Fitting an antibody to a helical face of a PadR family regulator

The target is a DNA-binding PadR family transcriptional regulator from Actinomycetes, possibly just one domain of it. The site poses a mixed chemical problem. Its helices display glycine, alanine and other aliphatic residues that offer little but shape and backbone, while charged side chains lie among them and in the adjoining loops. A binder has to cover the nonpolar surface without leaving those charges short of partners.

Target sequence: MGGGPRMTIPTRLVLEALVGASDRELYGVEIGELATLRSGTVHPILARLEGVGWLTSRWEEIDPQVEGRPPRRYYRLTAEGAVAARAALARAHRPAVAWLRPQVGET

Starting antibody Fv: VH: EVKLQQSGAELVKPGASVKLSCTASGFTLTRYNMHWVKQRPGQGLEWIGRIYPRYGFTKYDPKFQGKATITVDMYSNIAYLRLTSLTSEDTAVYYCGRGYPWLGIDLWGAGTTVTVSS VL: DIELTQSPSSVPVTLGESVSISCRSSTSSESLLLGLVLYWFLQRPGQSPQLLIYYASERESGVSDRFSGSGSGTDFTLRISRVEAGDFGVYYCLQDTLRPITFGSGTKLEIK

In silico complex, binder last:
């Protein structure tokens, strides 16, 4: 458990996008749009998540000359990553220091 | 008050379709999975499927593929369950529920009774 | 798909007694992590289900400390201390992994 990625705000936003997609594949630009993050922020996070075994990726199988663009790299949560990402998000949602958060949800 | 209000009871004939609604109050649907759960009289709970409204993505138990369609109207804050080709096996109470994708179902509607009568 | 088998299917209980309810999952590669996504619900007669325990052992807000969840791997237990009248109904476990979500078979707690 304790070897997971640091839960920075950008990392949380990427994980929310991936968990919300469930077992569907997303490519980097799509994840950036869903997380409201720039490519330069998203790709290092995706690399770290893949490095710890939470993501797997594949390259799109296309002919770039026919499609007029390079292949996209698609990402999805591994089975282990889906469970670990949800646990990490749940801890971030209900942290021990909840009083330090903005007062959204105060009754 | 945070709540889910479900539409009223339905009496329908075999072969028909029905569309049930689940209106969210006190929160917006965007970042919650909206689940539908079936319970036949005297039986346990069966998960039908869910939608994640932010992306429009759905997931269904294979038993309900082709039987159930889950949709959402983000403007009106309503989740829907459409059931087709109704048979007596579809007679049940249908619950809606919400939860973050990383948390379980933490809020339930009161249920809608569907009776399929020949 | 992961099947959740609860036992016993029914248990008569006298008020004030303590009781344990079991939930066992089918074998899968995901079983070691199942405890992170296992939930317990109570459905009282004529009511919708109510969340009691999330992540196998964490009590939902407002749930009495008479309820406790435990377990790991494929075997999980809900313990109810000093059973009260409001505790009667059907208890369900639920798992939420990458596979379709499944409810356990149910355990009816009824007055002896």

Residues are numbered sequentially along each chain, without an antibody numbering scheme. All the structures and outcomes here are model predictions, and none has been tested at the bench.

At the start, heavy-chain CDR-H2 lies against the target around Gly20, Ala21 and Leu34, while CDR-H3 and the light chain cover the stretch from Ala79 to Arg94. Heavy-chain Arg31 pairs with target Glu16, and light-chain Asp96 and Glu60 pair with target Arg86 and Arg94, respectively.

The first trial is heavy-chain Y55A, and with it the binder likely ranks above the starting design. In CDR-H2, Tyr55 hydrogen bonds to the backbone of target Ala17 and packs against Ala17, Gly20, Ala21 and Leu34. Alanine keeps only Leu34, which heavy-chain Arg54 now packs against too. A gain despite lost contacts suggests that the ring costs more to accommodate than it returns. Y55A is carried forward.

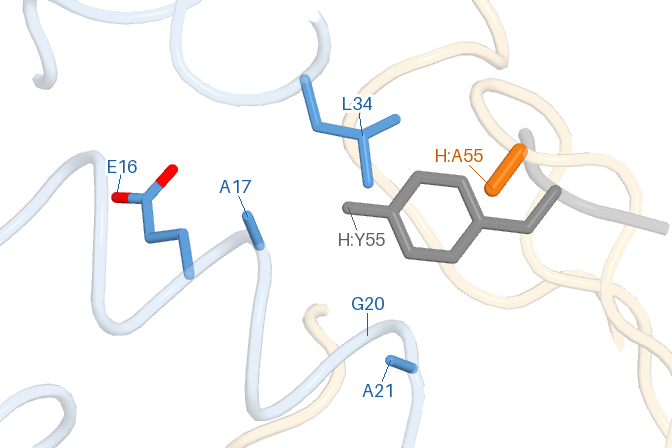
Heavy-chain Y55A near target Ala17, Gly20, Ala21 and Leu34, with the old side chain gray, the new one orange and target residues blue. The close-ups each come from a single predicted structure, whose polar contacts are dashed; the discussion ignores those that don't recur across predictions.

Trial 2 sets heavy-chain K59N + light-chain L33W against the running best, and the predicted binding advantage goes heavily to the running best. Lys59, in CDR-H2, hydrogen bonds to target Ser22, whereas the shorter, neutral asparagine only grazes Asp23. In CDR-L1, tryptophan packs on target Val83 just as leucine does, so its bulk finds no new partner. Either edit could be responsible.

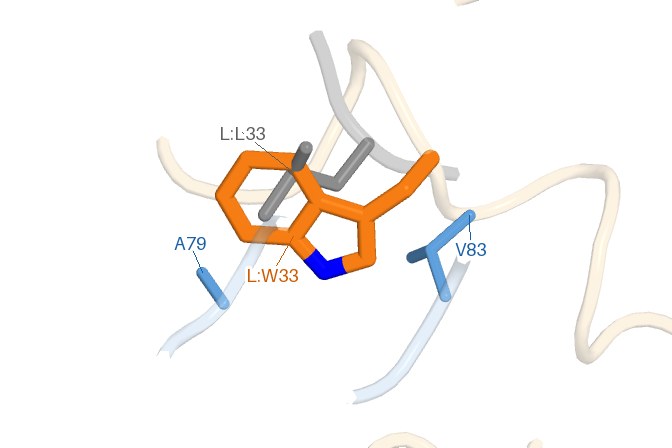
Light-chain L33W beside target Ala79 and Val83.

In trial 3, heavy-chain K59Q + light-chain R59Y + T97Q seems to hurt predicted binding badly. Gln59 trades the hydrogen bond to target Ser22 for one to Asp23, and the antibody adopts a different pose. Light-chain position 59, in CDR-L2, has no stable contact either way, and Gln97 in CDR-L3 brushes target Val83 as well as Arg86. Losing a positive charge near Asp23 is a plausible cause, though not an isolated one.

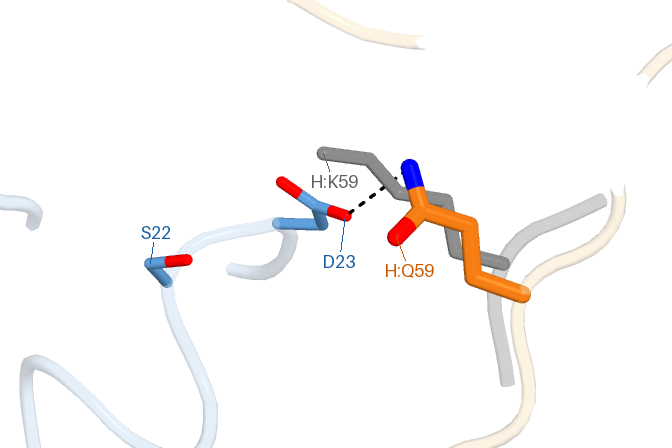
Heavy-chain K59Q beside target Ser22 and Asp23.

With heavy-chain R31L, trial 4, the binder likely ranks far below the running best. In the running best this CDR-H1 arginine only skims target Glu106, and leucine makes no lasting contact. So small a difference hardly explains the loss. Arg31 does pair with target Glu16 in the starting design, so its charge may matter more than this pose shows.

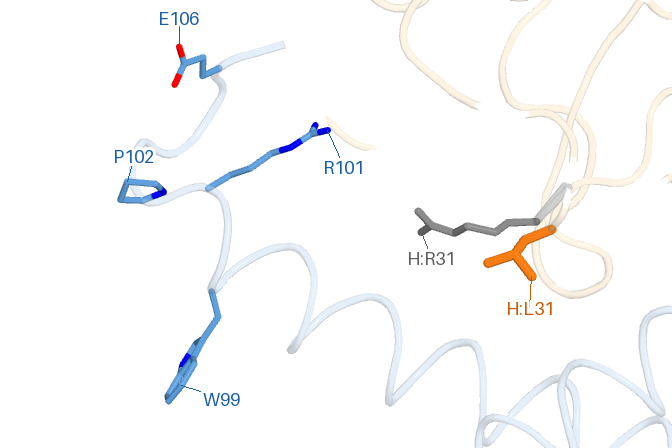
Heavy-chain R31L with target Trp99, Arg101, Pro102 and Glu106.

Trial 5 compares heavy-chain N33Y with the running best, and the variant has the predicted edge in binding. Asn33, also in CDR-H1, makes no stable contact with the target. Tyrosine packs on target Gly20 and hydrogen bonds to the backbone of Val19 and Gly20, with a shift in pose. Glycine leaves the main chain exposed, which probably suits a flat ring tipped with a hydroxyl. The edit is kept.

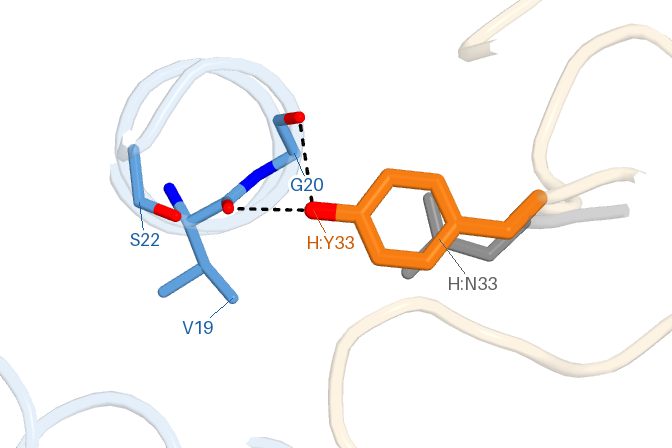
Heavy-chain N33Y beside target Val19, Gly20 and Ser22.

In trial 6, heavy-chain R54P + A55I appears to help predicted binding. Arg54 packs on target Leu34 and hydrogen bonds to its backbone and to Thr36, while proline barely reaches Leu34. Isoleucine, however, extends the packing of position 55 from Leu34 to Ala21 and Arg24. The pose shifts, and heavy-chain Phe57 leaves target Leu26. A branched aliphatic side chain may fill this spot well, and proline may stiffen the loop, but their shares cannot be separated. Both are carried forward.

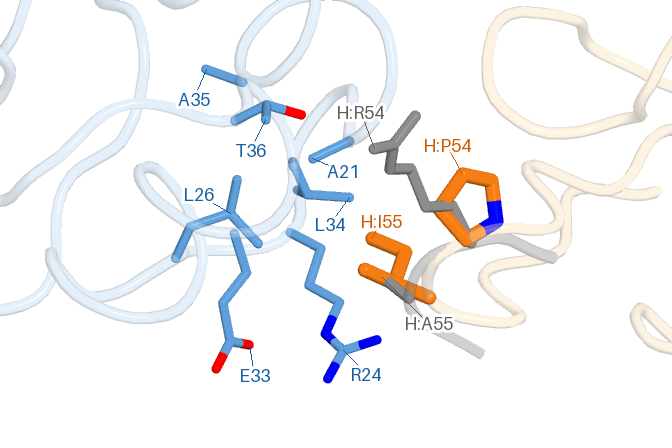
Heavy-chain R54P + A55I near target Ala21, Arg24, Leu34 and Thr36.

With heavy-chain W102Y, trial 7, the binder likely ranks alongside the running best. Trp102 in CDR-H3 packs on target Glu16, Arg86, Leu89 and Ala90. Tyrosine keeps these, reaches His93 and hydrogen bonds to Glu16. Perhaps the added contacts just offset the smaller ring. Tryptophan stays for the next trial.

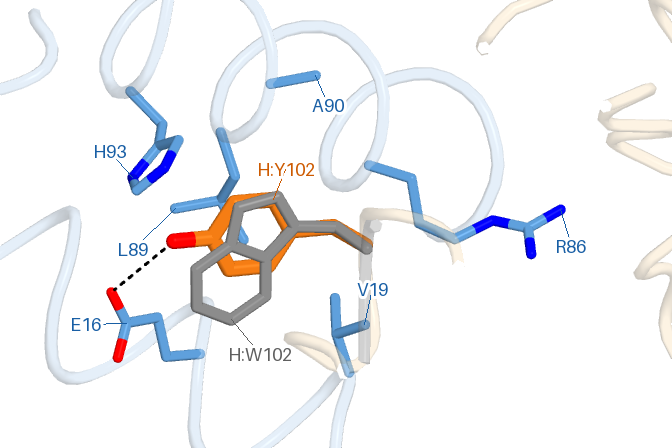
Heavy-chain W102Y among target Glu16, Arg86, Leu89, Ala90 and His93.

Trial 8 pits heavy-chain K59M + light-chain T97Y + L98Y against the running best, which wins on predicted binding by a wide margin. Beforehand, Lys59 bonds to target Ser22, Thr97 grazes Arg86, and Leu98 has no consistent contact. The variant cannot be placed reliably, so its contacts are unknown. Methionine cannot donate lysine's hydrogen bond, but the tyrosines could also crowd CDR-L3.

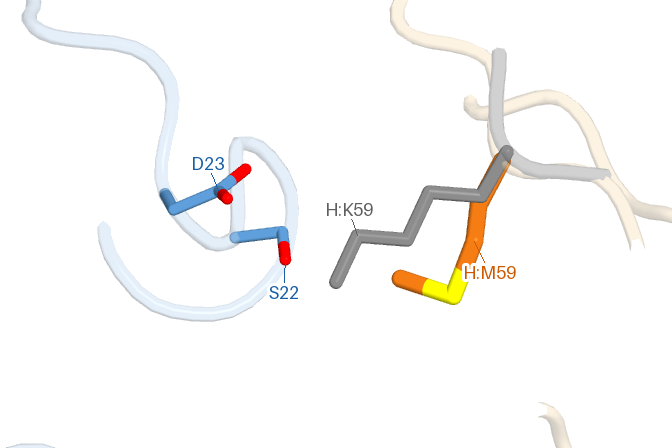
Heavy-chain K59M near target Ser22 and Asp23, with the variant laid onto the earlier design's pose.

The heavy-chain D106M change in trial 9 seems to do essentially nothing to predicted binding. Neither side chain at this CDR-H3 position holds on to the target. Light-chain Tyr55 picks up packing on target Arg94, without evident benefit, and the edit is dropped.

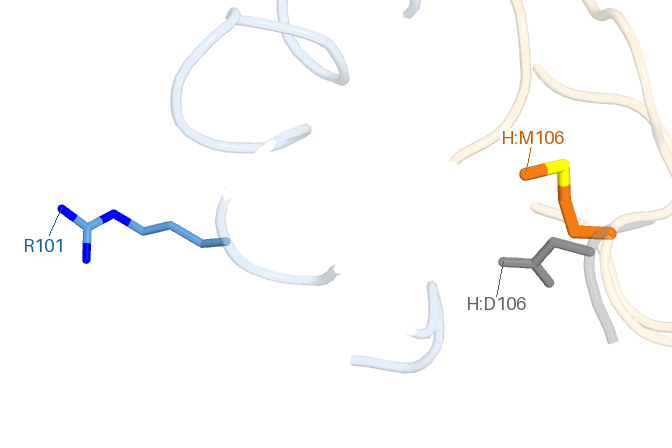
Heavy-chain D106M with target Arg101.

With heavy-chain I55W, trial 10, the binder is expected to rank far below the running best. Tryptophan keeps target Leu34 but exchanges Ala21 and Arg24 for Glu30 and Glu33, and the pose shifts. The indole is probably too large for isoleucine's niche and ends up against acidic side chains instead. That agrees with the earlier gain from removing tyrosine here.

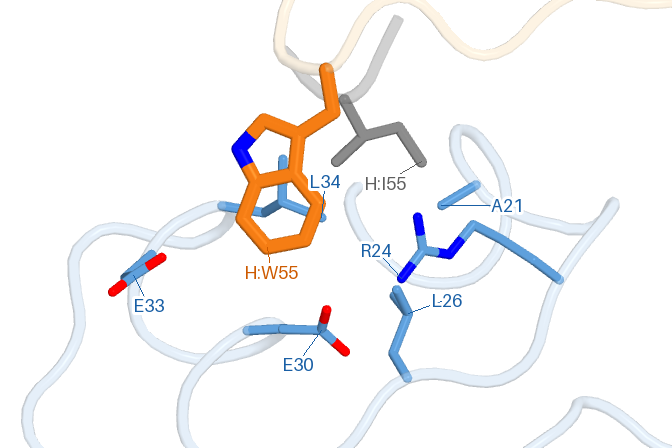
Heavy-chain I55W among target Ala21, Arg24, Glu30, Glu33 and Leu34.

For heavy-chain Y52R + I55F + light-chain Y54I, trial 11, predicted binding strongly favors the running best. The edits remove the CDR-H2 ring that covers target Gly20 and Ala21, put an aromatic back at position 55, and alter a framework residue with no stable target contact. No trustworthy pose emerges. A charge over that nonpolar patch and renewed bulk at 55 are both suspects.

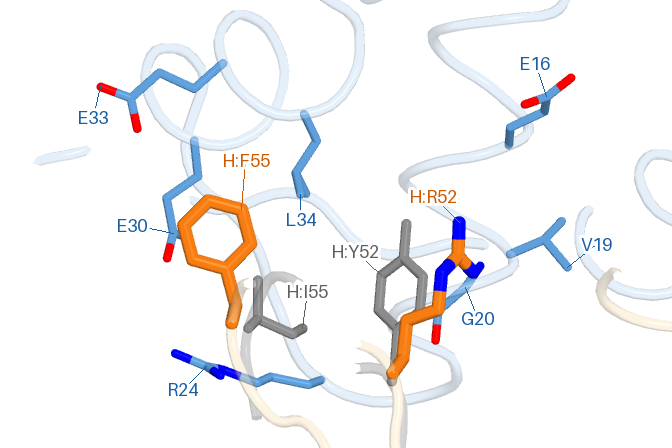
Heavy-chain Y52R + I55F near target Gly20, Arg24 and Leu34, with the variant superposed on the earlier design's pose.

In trial 12, heavy-chain R31T + Y100R + light-chain V37T seems to hurt a great deal in the predictions. Arg31, which now forms a salt bridge with target Glu16, and CDR-H3 Tyr100, which packs on His93, both give way to residues without steady contacts. In CDR-L1, the packing of Val37 on target Arg86 fades to a graze with threonine. Heavy-chain Ile55 also loses target Arg24. The damage is too widespread to pin on one edit.

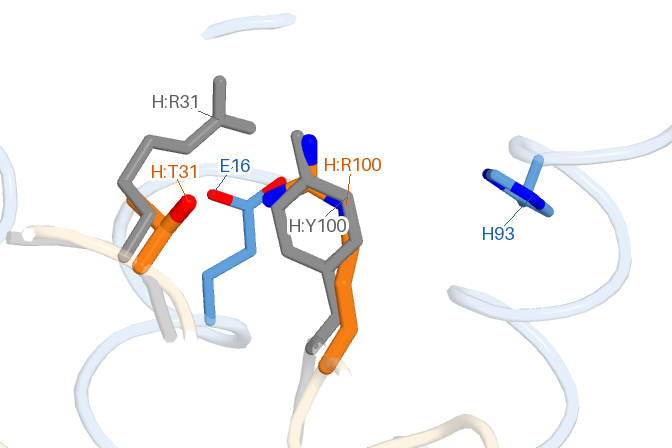
Heavy-chain R31T + Y100R with target Glu16 and His93.

With heavy-chain W102Y + light-chain T97N, trial 13, the binder likely ranks level with the running best. Tyr102 again preserves tryptophan's packing, adds target His93 and bonds to Glu16. Asn97 gives up threonine's marginal touch on target Arg86, apparently at little cost. The pair is not adopted.

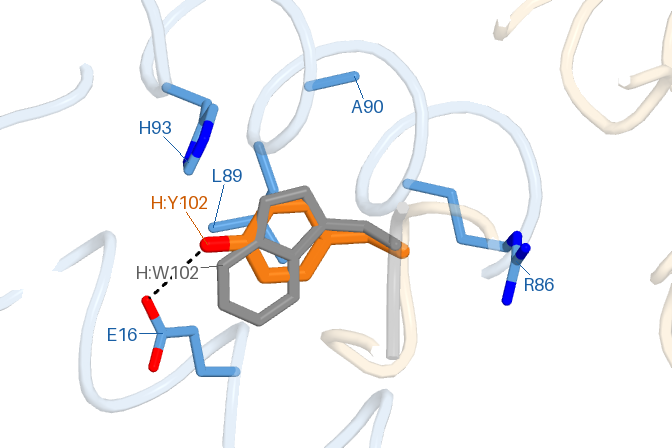
Heavy-chain W102Y with target Glu16, Arg86, Leu89, Ala90 and His93.

Trial 14 matches heavy-chain I55Y + P101I + light-chain Y55M against the running best, which holds a large predicted binding advantage. Heavy-chain Tyr55 keeps target Leu34 but leaves Ala21 and Arg24 for Glu30, bonding to its backbone. In CDR-H3, Pro101 covers target Val19 and Gly20, whereas isoleucine touches Glu16, Val19 and Leu89. Light-chain Met55 adds target Ala87 to Ala90.

The pose shifts, bringing heavy-chain Phe57 onto target Leu26 and light-chain Leu98 onto Ala79, but heavy-chain Tyr33 loses its bond to the Gly20 backbone. A looser hold around Gly20 and the ring at heavy-chain 55 may both contribute.

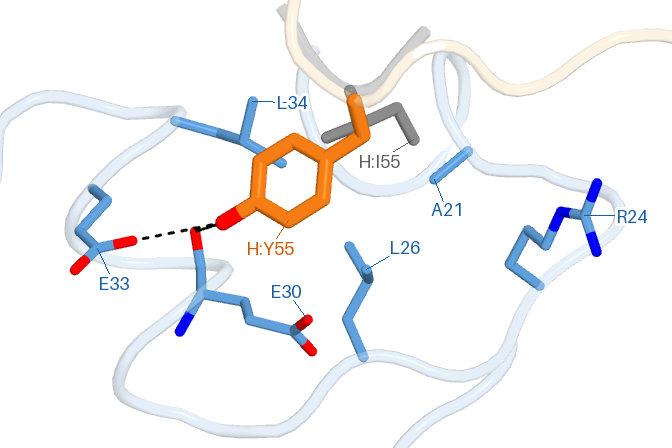
Heavy-chain I55Y among target Ala21, Arg24, Glu30 and Leu34.

In trial 15, heavy-chain F57Y + W102Y + light-chain E30S seems to help predicted binding. In CDR-H2, Phe57 packs on target Ala21, Ser22 and Arg24, while tyrosine packs on Asp23 and Arg24 and hydrogen bonds to Asp23. Tyr102 retains tryptophan's packing and now bonds to target His93 as well as Glu16. Light-chain position 30, in CDR-L1, has no stable contact before or after. Since W102Y alone is neutral, the hydroxyl at 57 is an attractive explanation, but no variant isolates it. All three edits are kept.

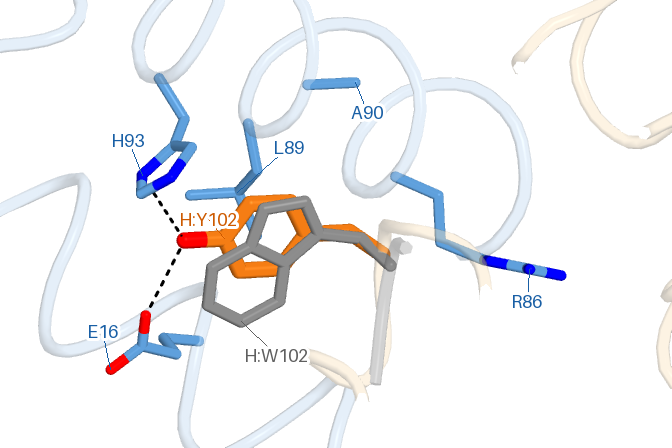
Heavy-chain W102Y surrounded by target Glu16, Arg86, Leu89, Ala90 and His93.

That variant is the best overall, with a confidently modelled interface and predicted binding far better than at the start. It carries heavy-chain N33Y + R54P + Y55I + F57Y + W102Y and light-chain E30S.

Final sequence: VH: EVKLQQSGAELVKPGASVKLSCTASGFTLTRYYMHWVKQRPGQGLEWIGRIYPPIGYTKYDPKFQGKATITVDMYSNIAYLRLTSLTSEDTAVYYCGRGYPYLGIDLWGAGTTVTVSS VL: DIELTQSPSSVPVTLGESVSISCRSSTSSSSLLLGLVLYWFLQRPGQSPQLLIYYASERESGVSDRFSGSGSGTDFTLRISRVEAGDFGVYYCLQDTLRPITFGSGTKLEIK

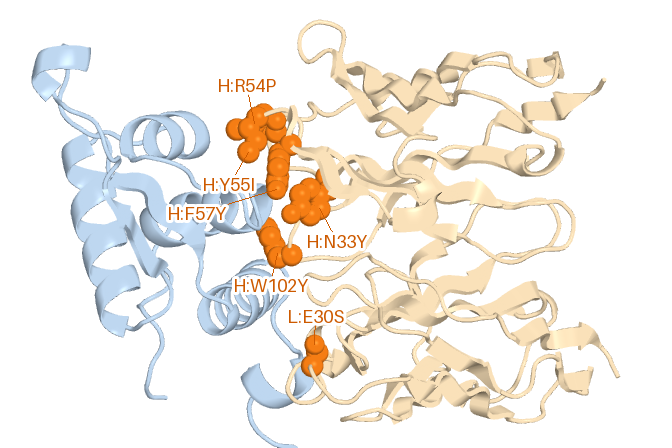
The final complex, with the target pale blue, the binder pale orange and side chains that differ from the start as orange spheres.

For this target, the predictions favor close cover of Val19, Gly20 and Ala21 by heavy-chain Tyr33, Tyr52 and Pro101, with Tyr33 bonding to the exposed backbone. They favor a compact aliphatic residue at heavy-chain 55 against target Leu34, and a hydrogen bond donor such as heavy-chain Tyr57 facing Asp23. Either tyrosine or tryptophan serves at heavy-chain 102, against target Leu89 and Ala90, with heavy-chain Tyr100 on His93.

The favored design also matches the surrounding charges. Heavy-chain Arg31 and Lys59 form salt bridges with target Glu16 and Asp23, and light-chain Asp96 and Glu60, never varied, do so with Arg86 and Arg94. The predictions argue against aromatic bulk at heavy-chain 55 and against replacing Arg31. They also counsel keeping Lys59, although its replacements are only ever tried alongside other edits.